# Substitutions in a minibinder against a putative pterin-4-alpha-carbinolamine dehydratase

The target is a putative pterin-4-alpha-carbinolamine dehydratase from Alphaproteobacteria.

Target sequence: MIFSGKKCVPCDGGLLPLTKNEAESFMENIPGWDLSSDGDKISRRFEFNDFVASLEFVNCLGSLAEEEGHHPDISFGWGYARVEFITHAINGLHENDFIMAFKTNMLFKEG

Starting binder sequence: MNVEIRLSLDESLPEPRATISNDRGDPWYILAADGTLTEADSDPRPDPSDLEIAAAAARDLFARIARPR

Computed backbone of the complex, before any changes:
Amino acid sequence: MIFSGKKCVPCDGGLLPLTKNEAESFMENIPGWDLSSDGDKISRRFEFNDFVASLEFVNCLGSLAEEEGHHPDISFGWGYARVEFITHAINGLHENDFIMAFKTNMLFKEG
Amino acid sequence: MNVEIRLSLDESLPEPRATISNDRGDPWYILAADGTLTEADSDPRPDPSDLEIAAAAARDLFARIARPR
Repeated sequence: MIFSGKKCVPCDGGLLPLTKNEAESFMENIPGWDLSSDGDKISRRFEFNDFVASLEFVNCLGSLAEEEGHHPDISFGWGYARVEFITHAINGLHENDFIMAFKTNMLFKEG
Repeated sequence: MNVEIRLSLDESLPEPRATISNDRGDPWYILAADGTLTEADSDPRPDPSDLEIAAAAARDLFARIARPR
């Protein structure tokens, strides 16, 4: 897969965000994720059996985000977690967002 | 039971924050990374035991994210 084995890189805000068309082309590599209507963020809702399962997933995602240095916005509760990526430094999407989304899918698949 | 935790992890901010809310997004509390809890006036309020569980979960997560190693 295009993102397998890739690592996030620092983004200092000197770059233009991905265009919506560029972002759309990456979406096929992250099944289950939605691209926002403005093309500036991606999100996915994950379902679980109970609160403990969603909490464990969020903890694993937090560790991954710390390792990669690129963090999501997360909403979670009983039986669900909604994960959102945007690169705030550029107010839009960067390849890092898609690398993280790919790795987030792998966390969910293993769990 | 109907408690939601929302994490705002913006790298441009000095620290992460969490919002503890109902599942419609009406906030009851804002939790700073240092554990400071600020009340936001939303009703109905959750069962105190559910809020305590959510606050503990948010604090544990912040300990991983905001801490030097």

All structures and binding effects described here are inferred by computation rather than observed in experiments.

## The binder's helix and N-terminus

Problem 1: How does R64Y alter the way the starting binder is predicted to recognise the target?

Solution: Predicted recognition worsens, so the starting design remains the baseline, the best design so far. Arg64, on the binder's helix, only grazes target Asn59, Ser63 and Glu66. With tyrosine there, the binder cannot be placed reliably, which leaves no new contacts to explain the loss.

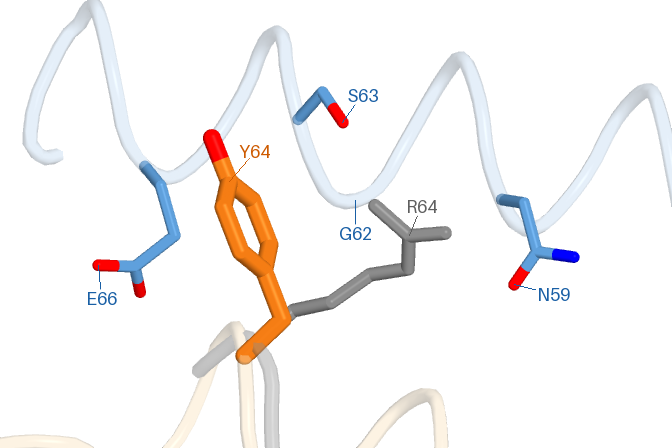
R64Y, with the old side chain in gray, the new one in orange, and target Asn59, Gly62, Ser63 and Glu66 in blue. In every panel, a dashed line is a polar contact in that particular model; the description keeps to bonds found in a majority of the models.

Problem 2: Could you tell me whether V3F/L61F improves the binder's predicted affinity?

Solution: Yes, predicted affinity improves greatly, and both substitutions enter the baseline. In the binder's N-terminal loop, Val3 skims target Phe76, Gly77 and Trp78, whereas Phe3 rests against target Phe51. On the helix, Leu61 lies against target Val58 and Asn59, while Phe61 covers Val58 and Gly62. Binder Glu4 also gains contact with target Ser75, binder Ile5 meets Phe51, and binder Arg6 forms a salt bridge with target Asp73. The rings probably fill hydrophobic space better, though this step cannot divide the credit.

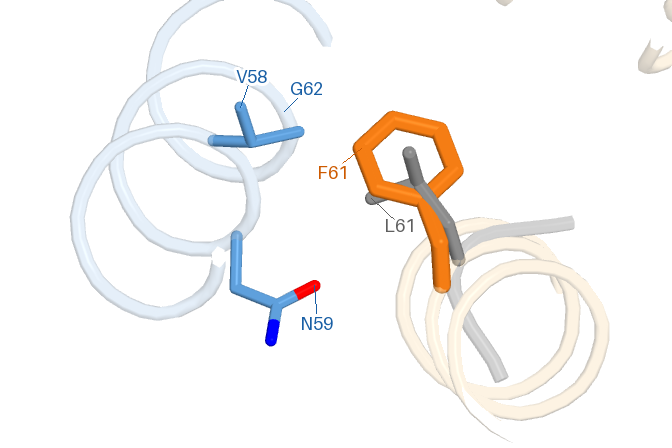
L61F beside target Val58, Asn59 and Gly62.

Problem 3: Verdict on E11H/F61T?

Solution: Strongly detrimental to predicted binding, so the baseline stands. Binder loop residue Glu11 hydrogen-bonds to the backbone and side chain of target His71, while His11 sits against target His88 instead. On the helix, Thr61 touches target Phe76 but gives up the ring's contacts with Val58 and Gly62. The Arg6 salt bridge also disappears from the binder, along with some packing by Ile5 and Ile65. Either substitution could be responsible.

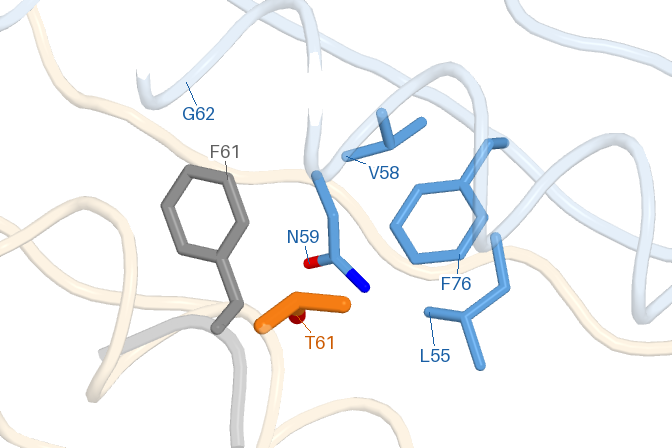
F61T with target Leu55, Val58, Asn59, Gly62 and Phe76.

## The loop facing the target's histidines

Problem 4: How does D10L/D60T alter modelled recognition of the target?

Solution: Modelled recognition worsens sharply, and neither substitution is kept. Binder Asp10 touches and hydrogen-bonds to target His88, and leucine retains only the touch. Nearby, hydrogen bonds vanish between the binder's Leu9 backbone and target Asp73, and between binder Glu11 and the target's His71 backbone. Binder helix position 60 only brushes target Asn59 with either residue. This points to the loop substitution as the likelier cause, without isolating it.

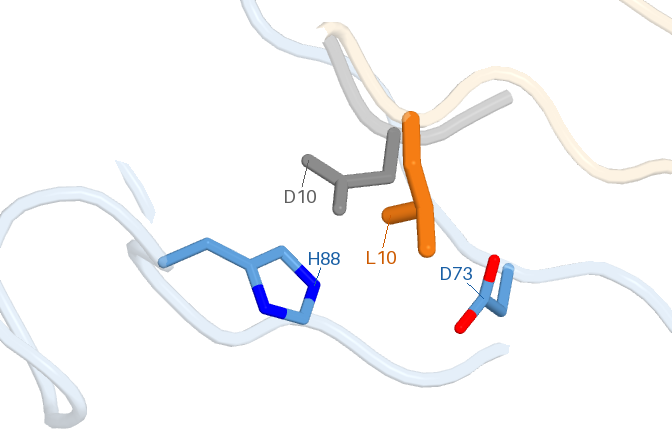
D10L beside target Asp73 and His88.

Problem 5: Does E11D improve the expected affinity for the target?

Solution: No, expected affinity is about steady, and the baseline keeps Glu11. The shorter aspartate hardly reaches target His71 and loses glutamate's hydrogen bonds to it. Those bonds therefore seem dispensable, at least while the side chain stays acidic.

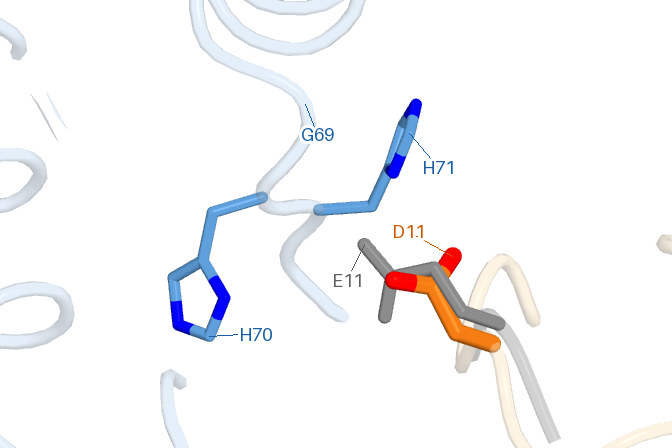
E11D near target Gly69, His70 and His71.

Problem 6: Verdict on E11F?

Solution: Highly detrimental in the prediction, and it is set aside. Phenylalanine has neither the charge nor the side-chain oxygens that binder Glu11 presents to target His71, and no dependable bound arrangement emerges. Since aspartate is tolerated, aromatic bulk or lost charge is a more plausible cause than the missing hydrogen bonds alone.

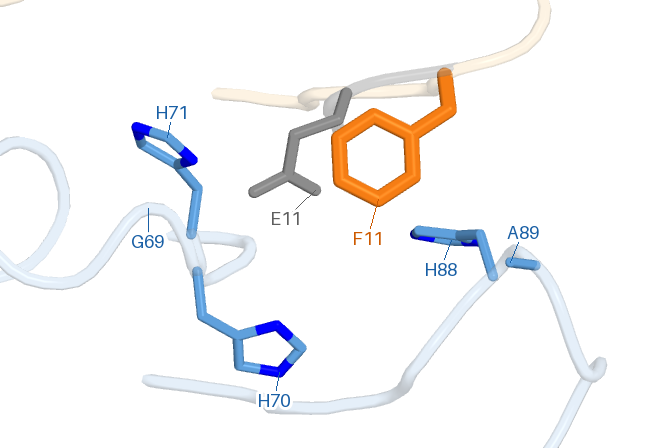
E11F with target Gly69, His70, His71, His88 and Ala89.

## The binder's strands and the end of its helix

Problem 7: What does I30T do to predicted recognition?

Solution: Predicted recognition is essentially unchanged, and Ile30 stays in the baseline. This position lies on the binder's third strand, where neither isoleucine nor the smaller, more polar threonine makes lasting contact with the target.

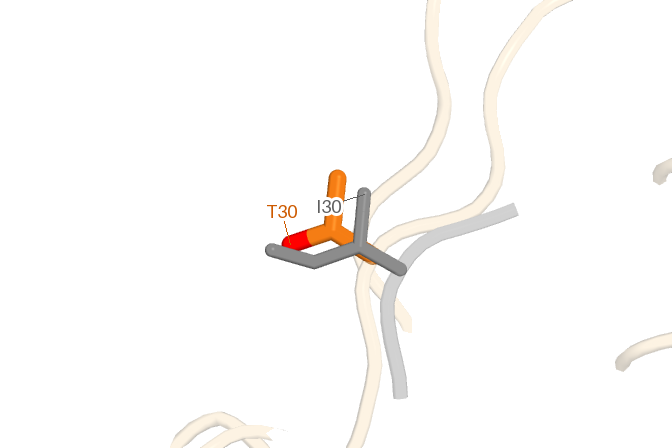
I30T, with no target residue near enough to be drawn.

Problem 8: Can you say whether E11D/I65N improves computed affinity?

Solution: No, computed affinity holds roughly level, and the pair is not carried forward. Binder Asp11 here keeps a hydrogen bond to target His71. At the end of the binder's helix, Ile65 lies against target Gly62 and Glu66, while Asn65 stays on Gly62 and hydrogen-bonds to the backbone of target Ser63. Binder Arg67 picks up contact with Glu66, so gains may offset losses.

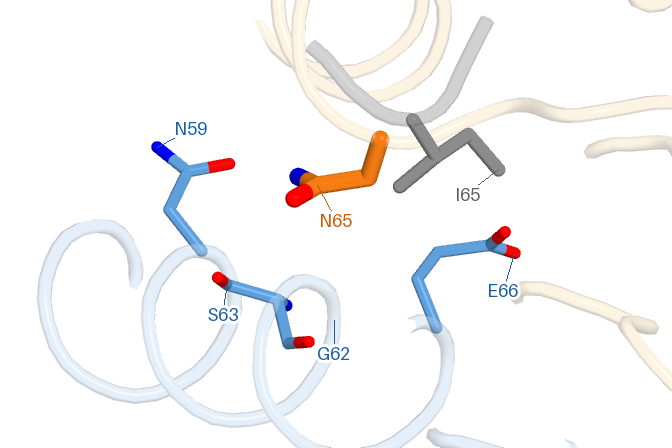
I65N beside target Asn59, Gly62, Ser63 and Glu66.

Problem 9: Verdict on L7N?

Solution: Severely detrimental to modelled binding, so Leu7 is retained. On the binder's first strand, Leu7 pairs backbone to backbone with target Ile74 and nestles its side chain against target Ile74 and Phe76. The asparagine variant has no trustworthy placement. Asparagine could make the same backbone bond, so the likely trouble is a polar amide on a hydrophobic patch.

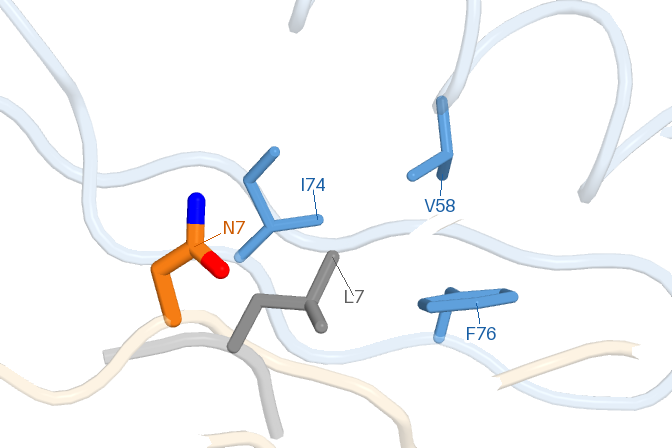
L7N, overlaid on the earlier design's pose, with target Val58, Ile74 and Phe76.

Problem 10: How does S8R change the way the binder is expected to recognise the target?

Solution: Expected recognition is much the same, and the baseline keeps Ser8. This first-strand serine scarcely meets target Asp73, whereas arginine forms a salt bridge with it. Meanwhile, binder Arg6 loses its hydrogen bond to target Ser75. The two effects may cancel, and charge pairs exposed to water often add little.

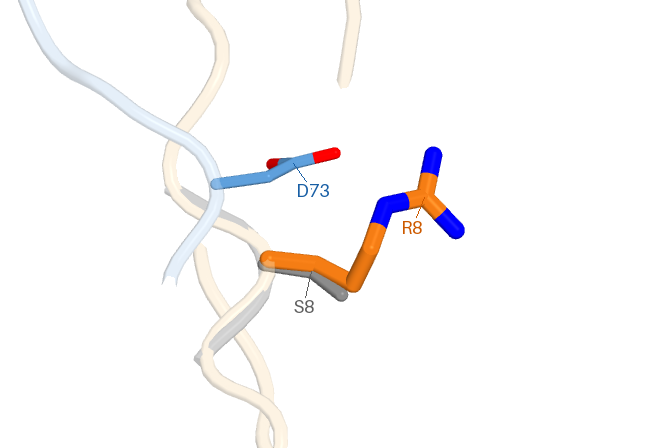
S8R beside target Asp73.

## The terminal loops and the adjoining helix

Problem 11: Would F3L improve predicted affinity?

Solution: No, predicted affinity drops, and Phe3 stays. Leucine gives up the ring's contact with target Phe51 and only skims target Phe76, Gly77 and Trp78, as valine does in the starting binder. This step isolates position 3 and suggests that hydrophobicity is not enough there: the reach or flat face of the ring seems to matter.

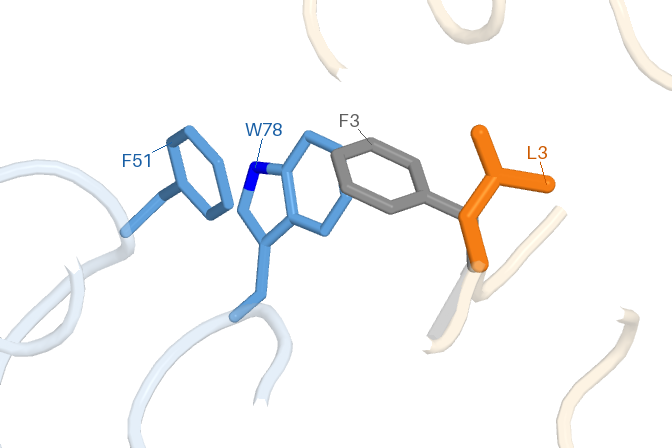
F3L with target Phe51 and Trp78.

Problem 12: Verdict on A66L?

Solution: Beneficial to predicted binding, and A66L joins V3F/L61F in the baseline. In the loop after the binder's helix, Ala66 has no persistent target contact. Leucine reaches target Glu66, which also gains a hydrogen bond from the backbone of binder Arg67. Glutamate's methylene groups offer a surface that can suit leucine. These gains apparently outweigh the contacts that binder Ala57, Arg64 and Ile65 lose with target Phe51, Asn59 and Glu66, respectively.

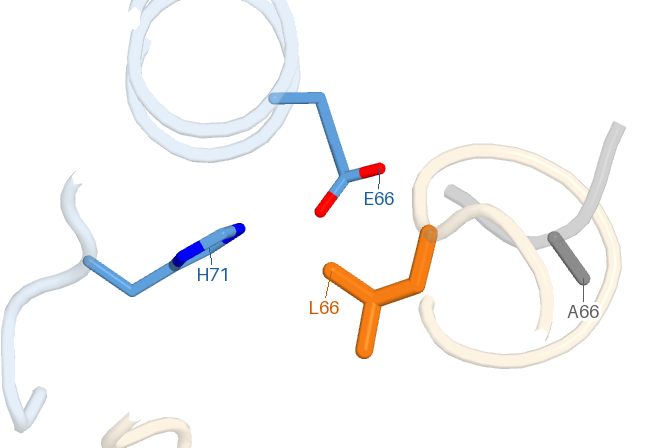
A66L beside target Glu66 and His71.

Problem 13: How does I65N alone alter computed recognition on this baseline?

Solution: Computed recognition worsens, so Ile65 remains. Binder Ile65 now rests on target Asn59 and Gly62. Asparagine keeps the Gly62 contact and hydrogen-bonds to Asn59 and the target's Ser63 backbone, while binder Ala57 regains target Phe51. These contacts do not explain the decline. I65N accompanies E11D without penalty in step 8, before A66L, so its cost may depend on the surrounding sequence.

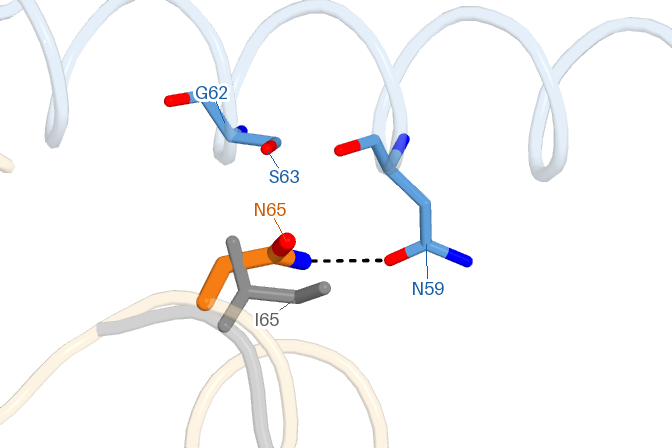
I65N with target Asn59, Gly62 and Ser63.

## The first strand, the helix and the C-terminal loop

Problem 14: Could you tell me whether E4L/L7A improves modelled affinity?

Solution: No, modelled affinity falls steeply, and the baseline is unchanged. Binder Glu4 lies along target Ser75 and Tyr80 and hydrogen-bonds to the tyrosine, which a leucine side chain cannot do. Alanine removes most of the side chain that binder Leu7 sets against target Ile74 and Phe76. The variant's position on the target is uncertain, and the two first-strand effects cannot be separated.

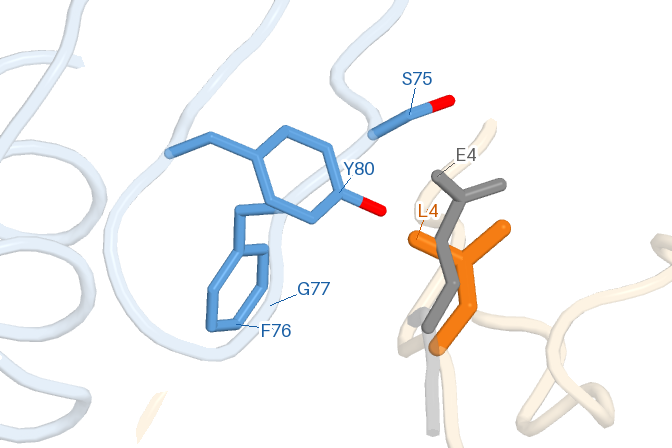
E4L near target Ser75, Phe76, Gly77 and Tyr80.

Problem 15: Verdict on A55L?

Solution: Beneficial in the prediction, and it is added to the baseline. Neither alanine nor leucine at this binder helix position stays in contact with the target. Elsewhere, binder Met1 comes to rest on target Phe51, and binder Arg6 loses its hydrogen bond to target Ser75. Leucine may steady the binder's own fold, but the contacts give no direct explanation.

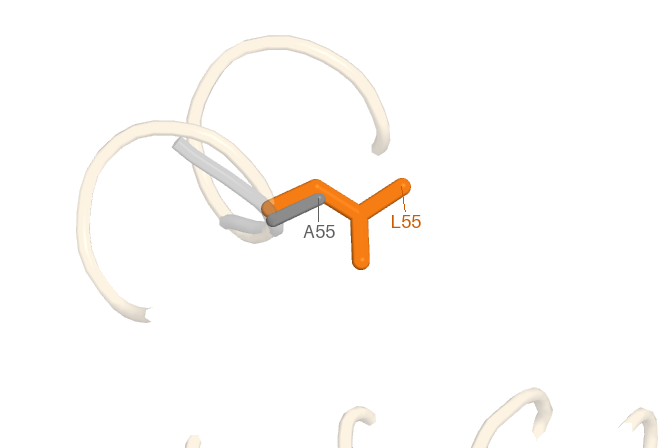
A55L, with no target residue close enough to appear.

Problem 16: How does E4D/R64L affect predicted recognition?

Solution: Predicted recognition worsens greatly, and both substitutions are dropped. Binder Asp4 still touches and hydrogen-bonds to target Tyr80 but no longer reaches Ser75. Binder Leu64 settles on target Asn59, which Arg64 only grazes, while binder Phe61 and Ile65 lose that residue and Ile65 gains target Glu66. Binder Glu11 also loses its bond to the target's His71 backbone. A shortened strand contact, a shifted helix or both could be the cause.

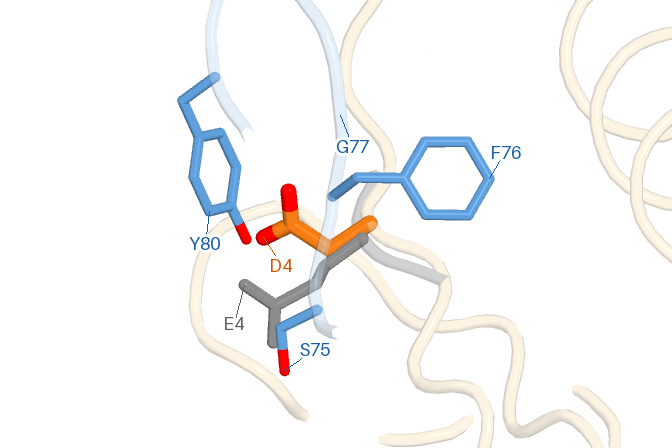
E4D beside target Ser75, Phe76, Gly77 and Tyr80.

Problem 17: Does I53L/F61Q improve expected affinity?

Solution: No, expected affinity drops sharply, and the baseline holds. Binder helix position 53 meets target Phe51 with either side chain. Binder Phe61, however, spans target Val58, Asn59 and Gly62, whereas glutamine merely brushes Val58 and Asn59. Binder Met1 also leaves Phe51, and Glu11 loses its hydrogen bonds to target His71. Removing the ring is the likelier cause, consistent with step 3, although neither step tests it alone.

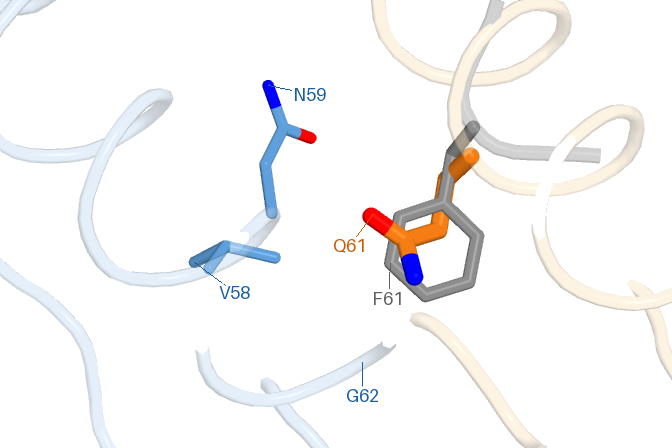
F61Q with target Val58, Asn59 and Gly62.

Problem 18: Verdict on L66F?

Solution: Detrimental to computed binding, so Leu66 stays. Phenylalanine keeps the contact with target Glu66 and extends to target His71. Binder Glu11 gains a hydrogen bond to target His70 but no longer lies against His71, and binder Arg67 loses its packing with Glu66. The larger ring may be displacing useful neighbours.

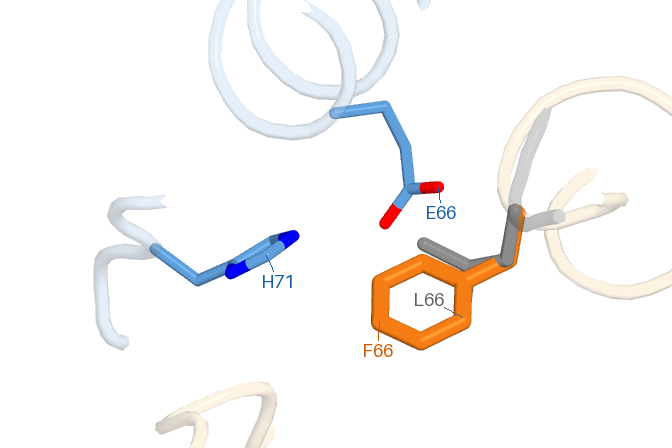
L66F beside target Glu66 and His71.

## The whole interface

The best design carries V3F/A55L/L61F/A66L. It is predicted to bind far better than the starting design, and its interface is modelled with confidence.

Final binder sequence: MNFEIRLSLDESLPEPRATISNDRGDPWYILAADGTLTEADSDPRPDPSDLEIALAAARDFFARILRPR

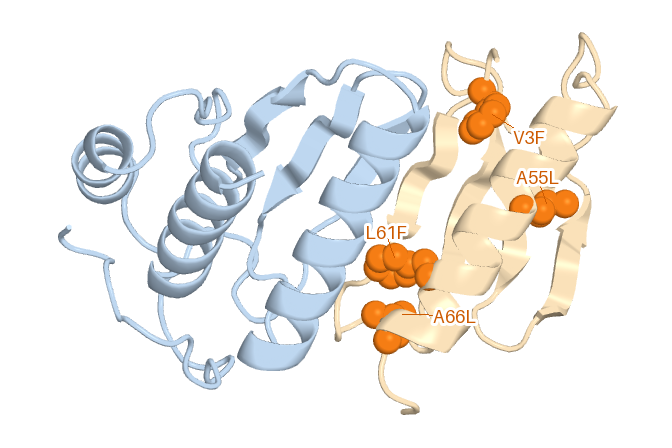
The final complex, with the target in pale blue, the binder in pale orange and the side chains that differ from the start as orange spheres.

The predictions favor a first strand whose Ile5 and Leu7 pair with the backbone of target Phe76 and Ile74 and cover them with hydrophobic side chains, with binder Glu4 reaching target Ser75 and Tyr80. They also favor phenylalanine at binder position 3, joining Met1 and Ile53 around target Phe51. A ring appears to suit binder position 61, over target Val58, Asn59 and Gly62, though that evidence comes from paired substitutions.

Near target His88 and His71, the predictions favor keeping binder positions 10 and 11 acidic, with either glutamate or aspartate at 11. They prefer leucine at binder position 66, against target Glu66, with isoleucine beside it at 65, and leucine at binder position 55 despite its lack of steady target contact.

On the binder, the predictions argue against aromatic side chains at 11, 64 and 66, smaller aliphatic ones at 3, and polar or much smaller ones at 7 and probably 61. An extra hydrogen bond or salt bridge is not enough in itself to improve predicted binding to this target.